User: My target is the DNA binding domain of 6-O-methylguanine DNA methyltransferase from Actinomycetes.

Target sequence: MGDHRRVRDVAEDYVEAVLDLVAQIPPGRASTYGVIAEAARERTGRGSARTVGRVMALYGSDVPWWRVVTASGAAAERVAGRALEALRAEGVPLTAHDPPRVDLREAGWEPGEETEPAQM

Starting nanobody: QVQLQESGGGLVQAGGSLRLSCTTSGRTFSIYPVSWFRQAPGEEREFVGAIIRSSGSAYYADSVKGRFTISRDNAKNTFYLQMNSLKTEDTAVYYCAALVREPIGHRLVPEVYWGQGTQVTVSS

Predicted starting complex, target first:
Amino acid sequence: MGDHRRVRDVAEDYVEAVLDLVAQIPPGRASTYGVIAEAARERTGRGSARTVGRVMALYGSDVPWWRVVTASGAAAERVAGRALEALRAEGVPLTAHDPPRVDLREAGWEPGEETEPAQM
Amino acid sequence: QVQLQESGGGLVQAGGSLRLSCTTSGRTFSIYPVSWFRQAPGEEREFVGAIIRSSGSAYYADSVKGRFTISRDNAKNTFYLQMNSLKTEDTAVYYCAALVREPIGHRLVPEVYWGQGTQVTVSS
Repeated sequence: MGDHRRVRDVAEDYVEAVLDLVAQIPPGRASTYGVIAEAARERTGRGSARTVGRVMALYGSDVPWWRVVTASGAAAERVAGRALEALRAEGVPLTAHDPPRVDLREAGWEPGEETEPAQM
Repeated sequence: QVQLQESGGGLVQAGGSLRLSCTTSGRTFSIYPVSWFRQAPGEEREFVGAIIRSSGSAYYADSVKGRFTISRDNAKNTFYLQMNSLKTEDTAVYYCAALVREPIGHRLVPEVYWGQGTQVTVSS
């Protein structure tokens, strides 16, 4: 009946790639499941937005998972309140939607993007 | 639990300077960024800027960029907001906030802790 493979079957190199990429997202910025999946695919030859979400749910205790949102800027529904509160505390601009979404035009981040130095 | 305490607020003339302090205590090894916010009467709380504890990198809202500087003293678990070239519109209660990553089960849960605030009044 339930013949789905468990996430623990995911290759260790893929899990490490996803967690490393998520860990690189700077505070005040956000990325998407699709962007992370594409970068992981470049490193490991495989990945999808769904498996990124699975890896983070099972192995993401030490990475800033709240900085990963959907392509429309939506936080995962189960944790949206806490994720949005954390994003606000980091200064991420949110839209006027209900619930609010990350303004990816302002705050979107992709691996390999140059990080602007703080202006003092 | 994390406790934050702001200090250093007061009355200052326009064009002047003031330094606020945010002292953190408790489970501070889990703090990711420390942020400053401000709230004027009848307005929503506004992001001012934030600093990453580990690297010392800081970023700011456009309204204060070039005038305010955030820094840290990790030995004292203290973060500073140096405010220069103050304007009357900078008058507000200033709050520091810490984002703490709390492991709950196999999930890292972000929690935001706030200080009580310190009043800054800029007179013309």

Where is the binding site?

Advisor: The modelled site includes the target's helical residues Trp65, Trp66, Arg82, Glu85, Ala86, Ala89 and Glu90, with loops around Pro27 and Asp62. Numbering is sequential along each chain, without an antibody scheme. None of these binders has been made or tested; all structures and outcomes are computed.

User: Binder Tyr59, in CDR2, touches target Pro27, Gly28 and Glu90 and hydrogen-bonds to Glu90's backbone. Is Y59L likely to strengthen binding?

Advisor: No, it probably weakens it greatly. No reliable pose emerges, perhaps because leucine lacks both the ring and the hydroxyl.

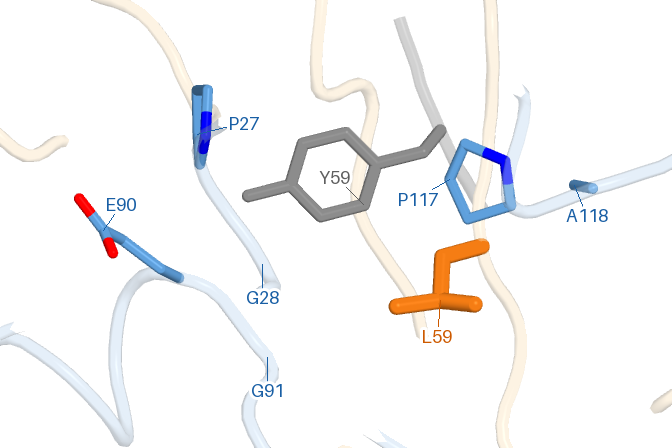
Y59L near target Pro27, Gly28 and Glu90, with the old side chain gray, the new one orange and target residues blue. Dashes in these pictures mark polar contacts in a single prediction; only those that persist from model to model count as bonds in the text.

User: Binder Val112, in CDR3, rests against target Glu85 and Ala89. Tell me plainly whether V112N helps or harms.

Advisor: It harms predicted binding severely, leaving the binder's placement uncertain. A polar amide may suit this helix surface poorly.

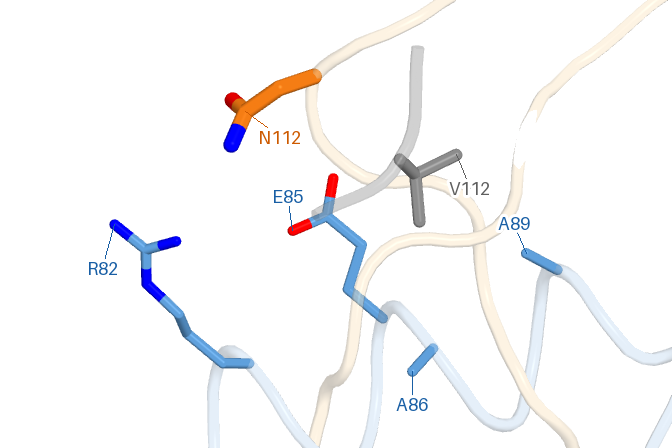
V112N laid onto the earlier pose, beside target Glu85 and Ala89.

User: Binder Arg107, in CDR3, lies against target Trp65. How does R107M alter recognition?

Advisor: Predicted recognition improves, making this the running best. Methionine keeps the Trp65 contact, and its flexible, uncharged chain plausibly fits the indole better.

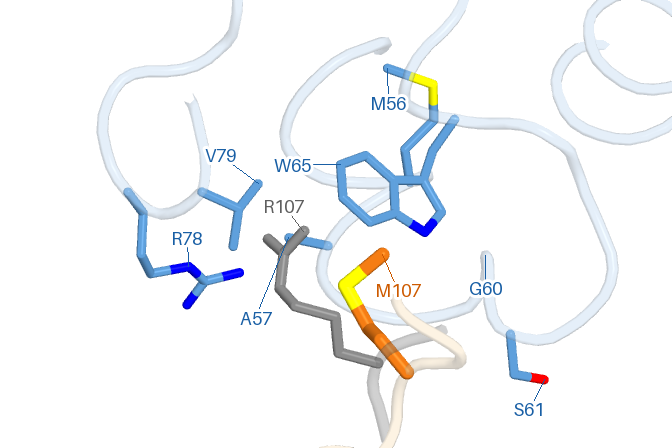
R107M beside target Trp65 and Arg78.

User: Binder Tyr59 now touches target Gly28 and Glu90, keeping its hydrogen bond. Is binding gained or reduced with Y59F?

Advisor: Sharply reduced, in the prediction, with no dependable pose. Only the hydroxyl is removed, which suggests its bond to Glu90's backbone matters.

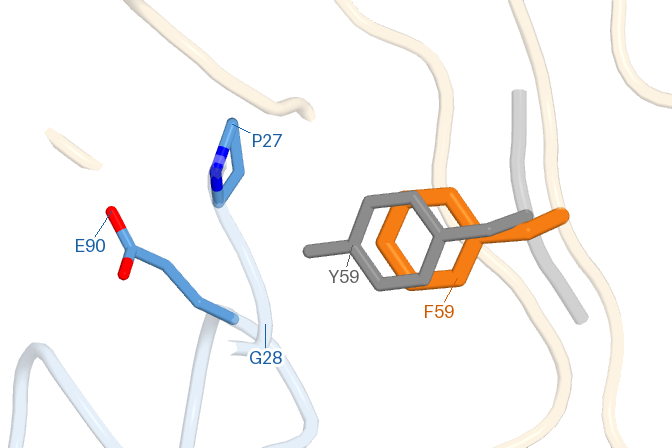
Y59F beside target Pro27, Gly28 and Glu90.

User: Binder Ser35, in CDR1, hydrogen-bonds to the backbone of target Ala89. Can the S35Y variant out-bind the running best?

Advisor: No, it is predicted to fall far short. Its placement is unresolved; tyrosine is probably too bulky for so close an approach to the backbone.

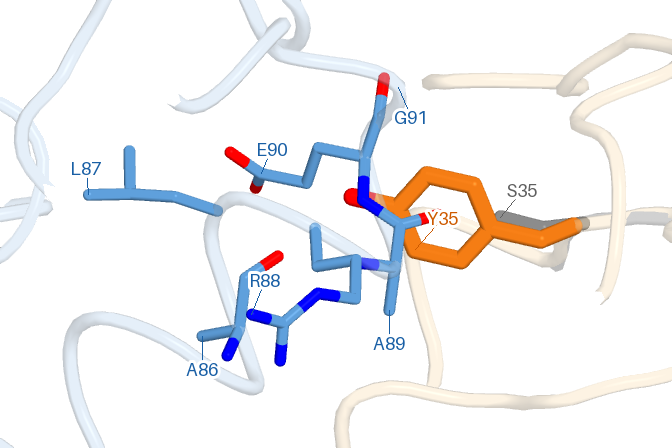
S35Y laid onto the earlier pose, near target Ala89 and Glu90.

User: Back to binder Val112, against target Glu85 and Ala89. How would you describe the impact of V112I?

Advisor: Strongly negative, most likely. No convincing complex forms in the model. Isoleucine is also nonpolar and only slightly larger, so space may be tight.

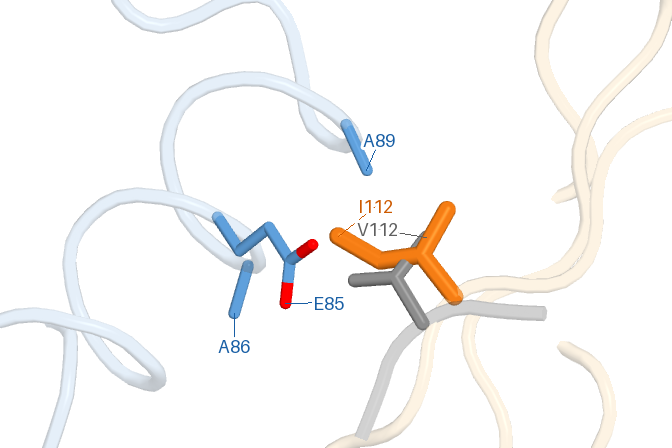
V112I beside target Glu85, Ala86 and Ala89.

User: Binder His106, in CDR3, only grazes target Ser61. Is H106W likely to strengthen binding?

Advisor: No, it is probably neutral, so histidine stays. Tryptophan just brushes target Ala57 and Ser61, apparently burying too little of its ring to matter.

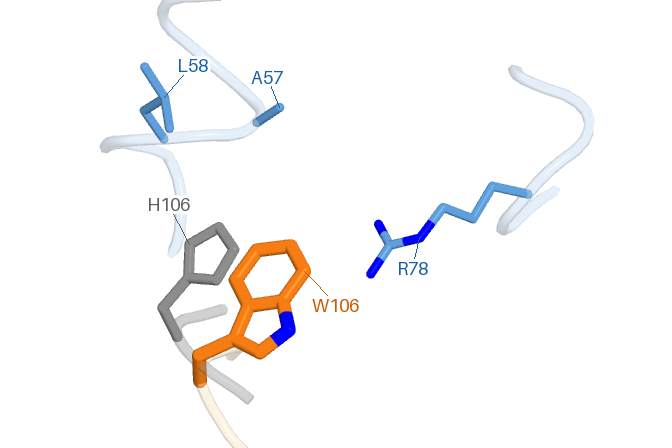
H106W near target Ala57, Leu58 and Arg78.

User: Binder Arg101, in CDR3, contacts target Trp66 and hydrogen-bonds to the backbone of target Asp62. Does R101L help or harm?

Advisor: It helps predicted binding and joins R107M in the running best. Leucine loses the hydrogen bond but keeps the Trp66 contact, where a compact nonpolar group may be easier to bury than a charge.

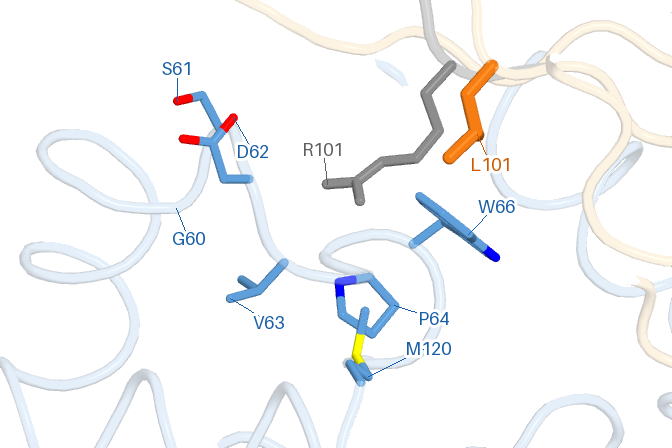
R101L beside target Asp62 and Trp66.

User: Binder Pro110, in CDR3, nestles against target Trp65, Trp66 and Ala86. How does P110G alter recognition?

Advisor: Predicted binding is about unchanged, and proline stays. The pose is different, though, with glycine's backbone hydrogen-bonding to target Arg54. The tie therefore says little about proline's value in the original arrangement.

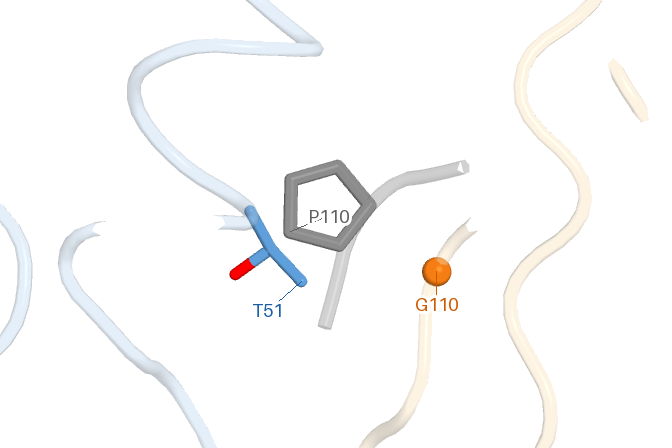
P110G near target Thr51, with the old binder laid onto the new pose.

User: Binder Leu108, in CDR3, hydrogen-bonds through its backbone to target Trp65. Is binding gained or reduced with L108I?

Advisor: Neither, by the prediction, so leucine stays. Isoleucine keeps that bond, touches target Ser61 and forms a backbone-to-backbone hydrogen bond with it. Binder Ile52 and Tyr59 also reach target Pro117. Why these additions bring no benefit is unclear.

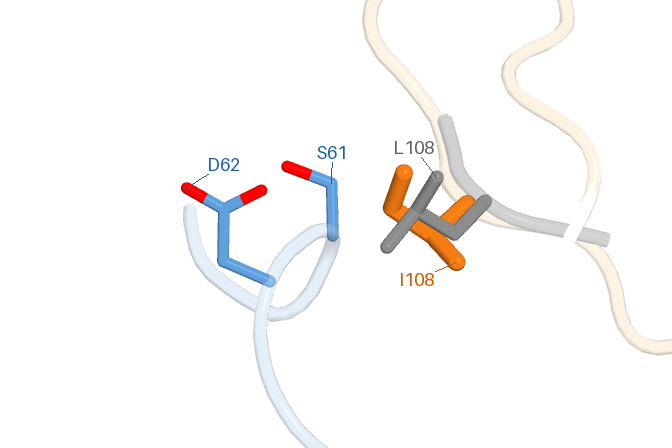
L108I beside target Ser61 and Asp62.

User: Binder Val112 still meets target Glu85 and Ala89. Can V112K out-bind the running best?

Advisor: No, its expected binding is far weaker, and no trustworthy pose appears. Lysine could in principle pair with Glu85, but its length and charge seem ill suited to a snug nonpolar contact.

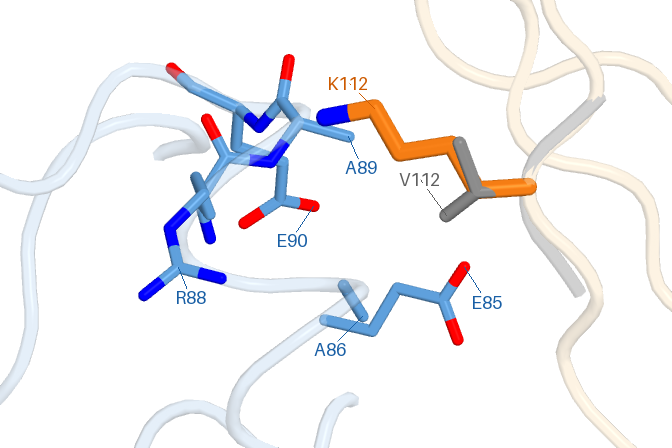
V112K laid onto the earlier pose, near target Glu85 and Ala89.

User: Binder Leu101 now leans on target Trp66. What is the impact of L101Y?

Advisor: Very negative, most likely. The variant cannot be placed with confidence. A rigid, larger ring with a polar tip may not fit where leucine does.

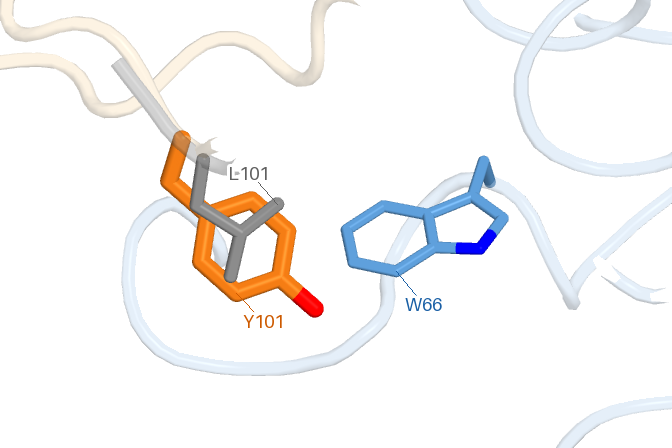
L101Y beside target Trp66.

User: Binder Ile52, in CDR2, touches target Pro27. Is I52M likely to strengthen binding?

Advisor: No, it probably weakens it a great deal. Methionine still touches Pro27, and binder Tyr59 gains contact with target Pro117 and Ala118, so the contacts do not explain the loss.

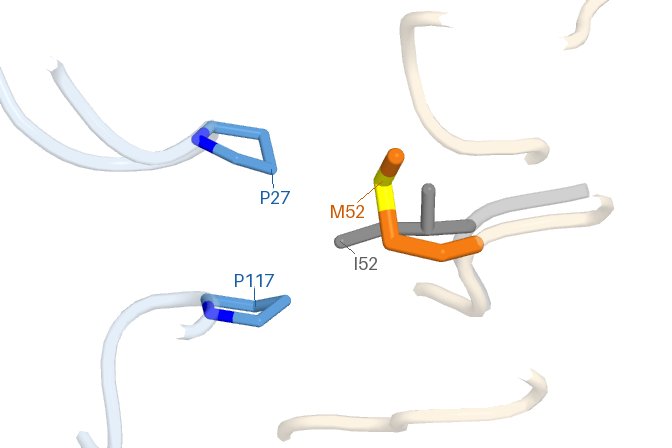
I52M beside target Pro27 and Pro117.

User: With Leu101 in the binder, its Tyr59 contacts target Pro27, Gly28 and Glu90, still bonding to Glu90's backbone. Does Y59F help or harm in this trial?

Advisor: It again harms predicted binding severely, and the pose is uncertain. The same result in both backgrounds strengthens the case for the hydroxyl.

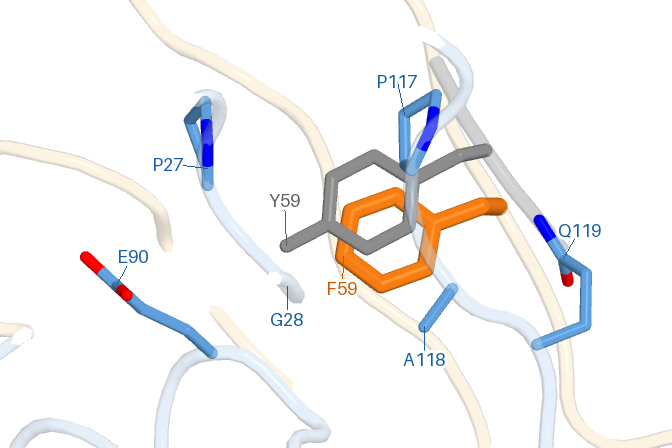
Y59F near target Pro27, Glu90 and Pro117.

User: Binder Pro33, in CDR1, sits against target Glu90. Is binding gained or reduced with P33L?

Advisor: Gained, by a large predicted margin, and this becomes the running best. Leucine only skims target Pro27, Ala89 and Glu90, but the pose shifts. Binder Tyr32 gains a hydrogen bond to target Arg67, also seen in the starting design, and binder Pro110's backbone gains one to target Arg82. The benefit may come from this repositioning, possibly allowed by removing proline's backbone constraint.

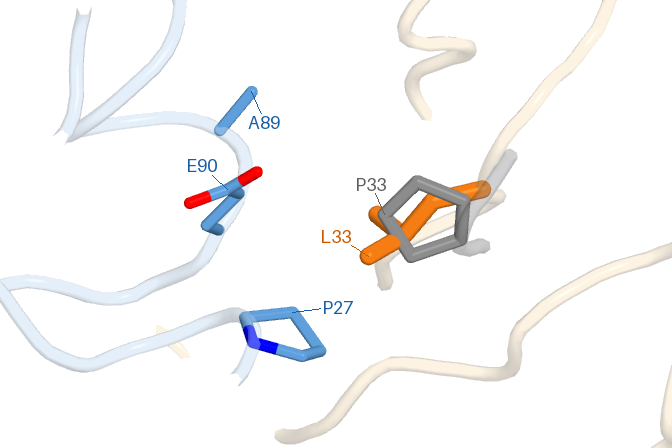
P33L beside target Pro27, Ala89 and Glu90.

User: Which design is best overall?

Advisor: The one with the substitutions P33L/R101L/R107M, which has a confidently modelled interface and is predicted to bind far better than the start.

Final sequence: QVQLQESGGGLVQAGGSLRLSCTTSGRTFSIYLVSWFRQAPGEEREFVGAIIRSSGSAYYADSVKGRFTISRDNAKNTFYLQMNSLKTEDTAVYYCAALVLEPIGHMLVPEVYWGQGTQVTVSS

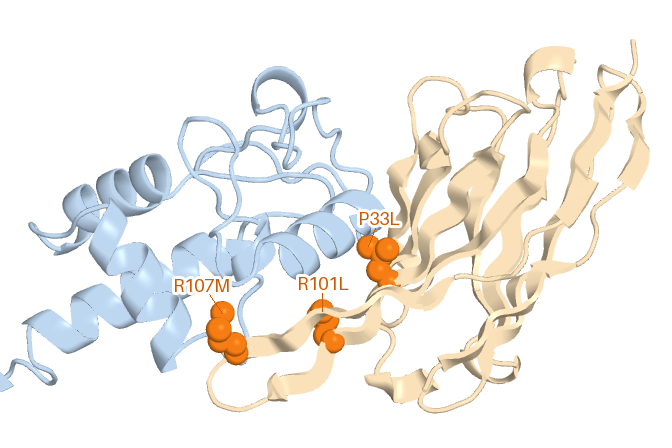
The final complex, with the target pale blue, the binder pale orange and the side chains changed by P33L/R101L/R107M as orange spheres.

User: What does this target want from a binder?

Advisor: The predictions favor nonpolar CDR3 side chains over the target's tryptophans: binder Met107 on Trp65, Leu101 on Trp66 and Pro110 across both. Along the target's helix, they favor a small nonpolar residue, binder Val112, against Glu85 and Ala89. Binder Phe37, Phe47 and Leu99 add packing nearby, though no trial tests them.

They also favor hydroxyls that reach the target's backbone, from binder Ser35 to Ala89 and binder Tyr59 to Glu90. Binder Ile52 is preferred beside target Pro27, and binder Leu33 seems to help through the overall pose.

In the binder, they argue against losing the hydroxyl at 59, putting tyrosine at 35 or 101, using methionine at 52, or making 112 larger or more polar. Extra contacts alone, as with H106W or L108I, need not improve predicted binding.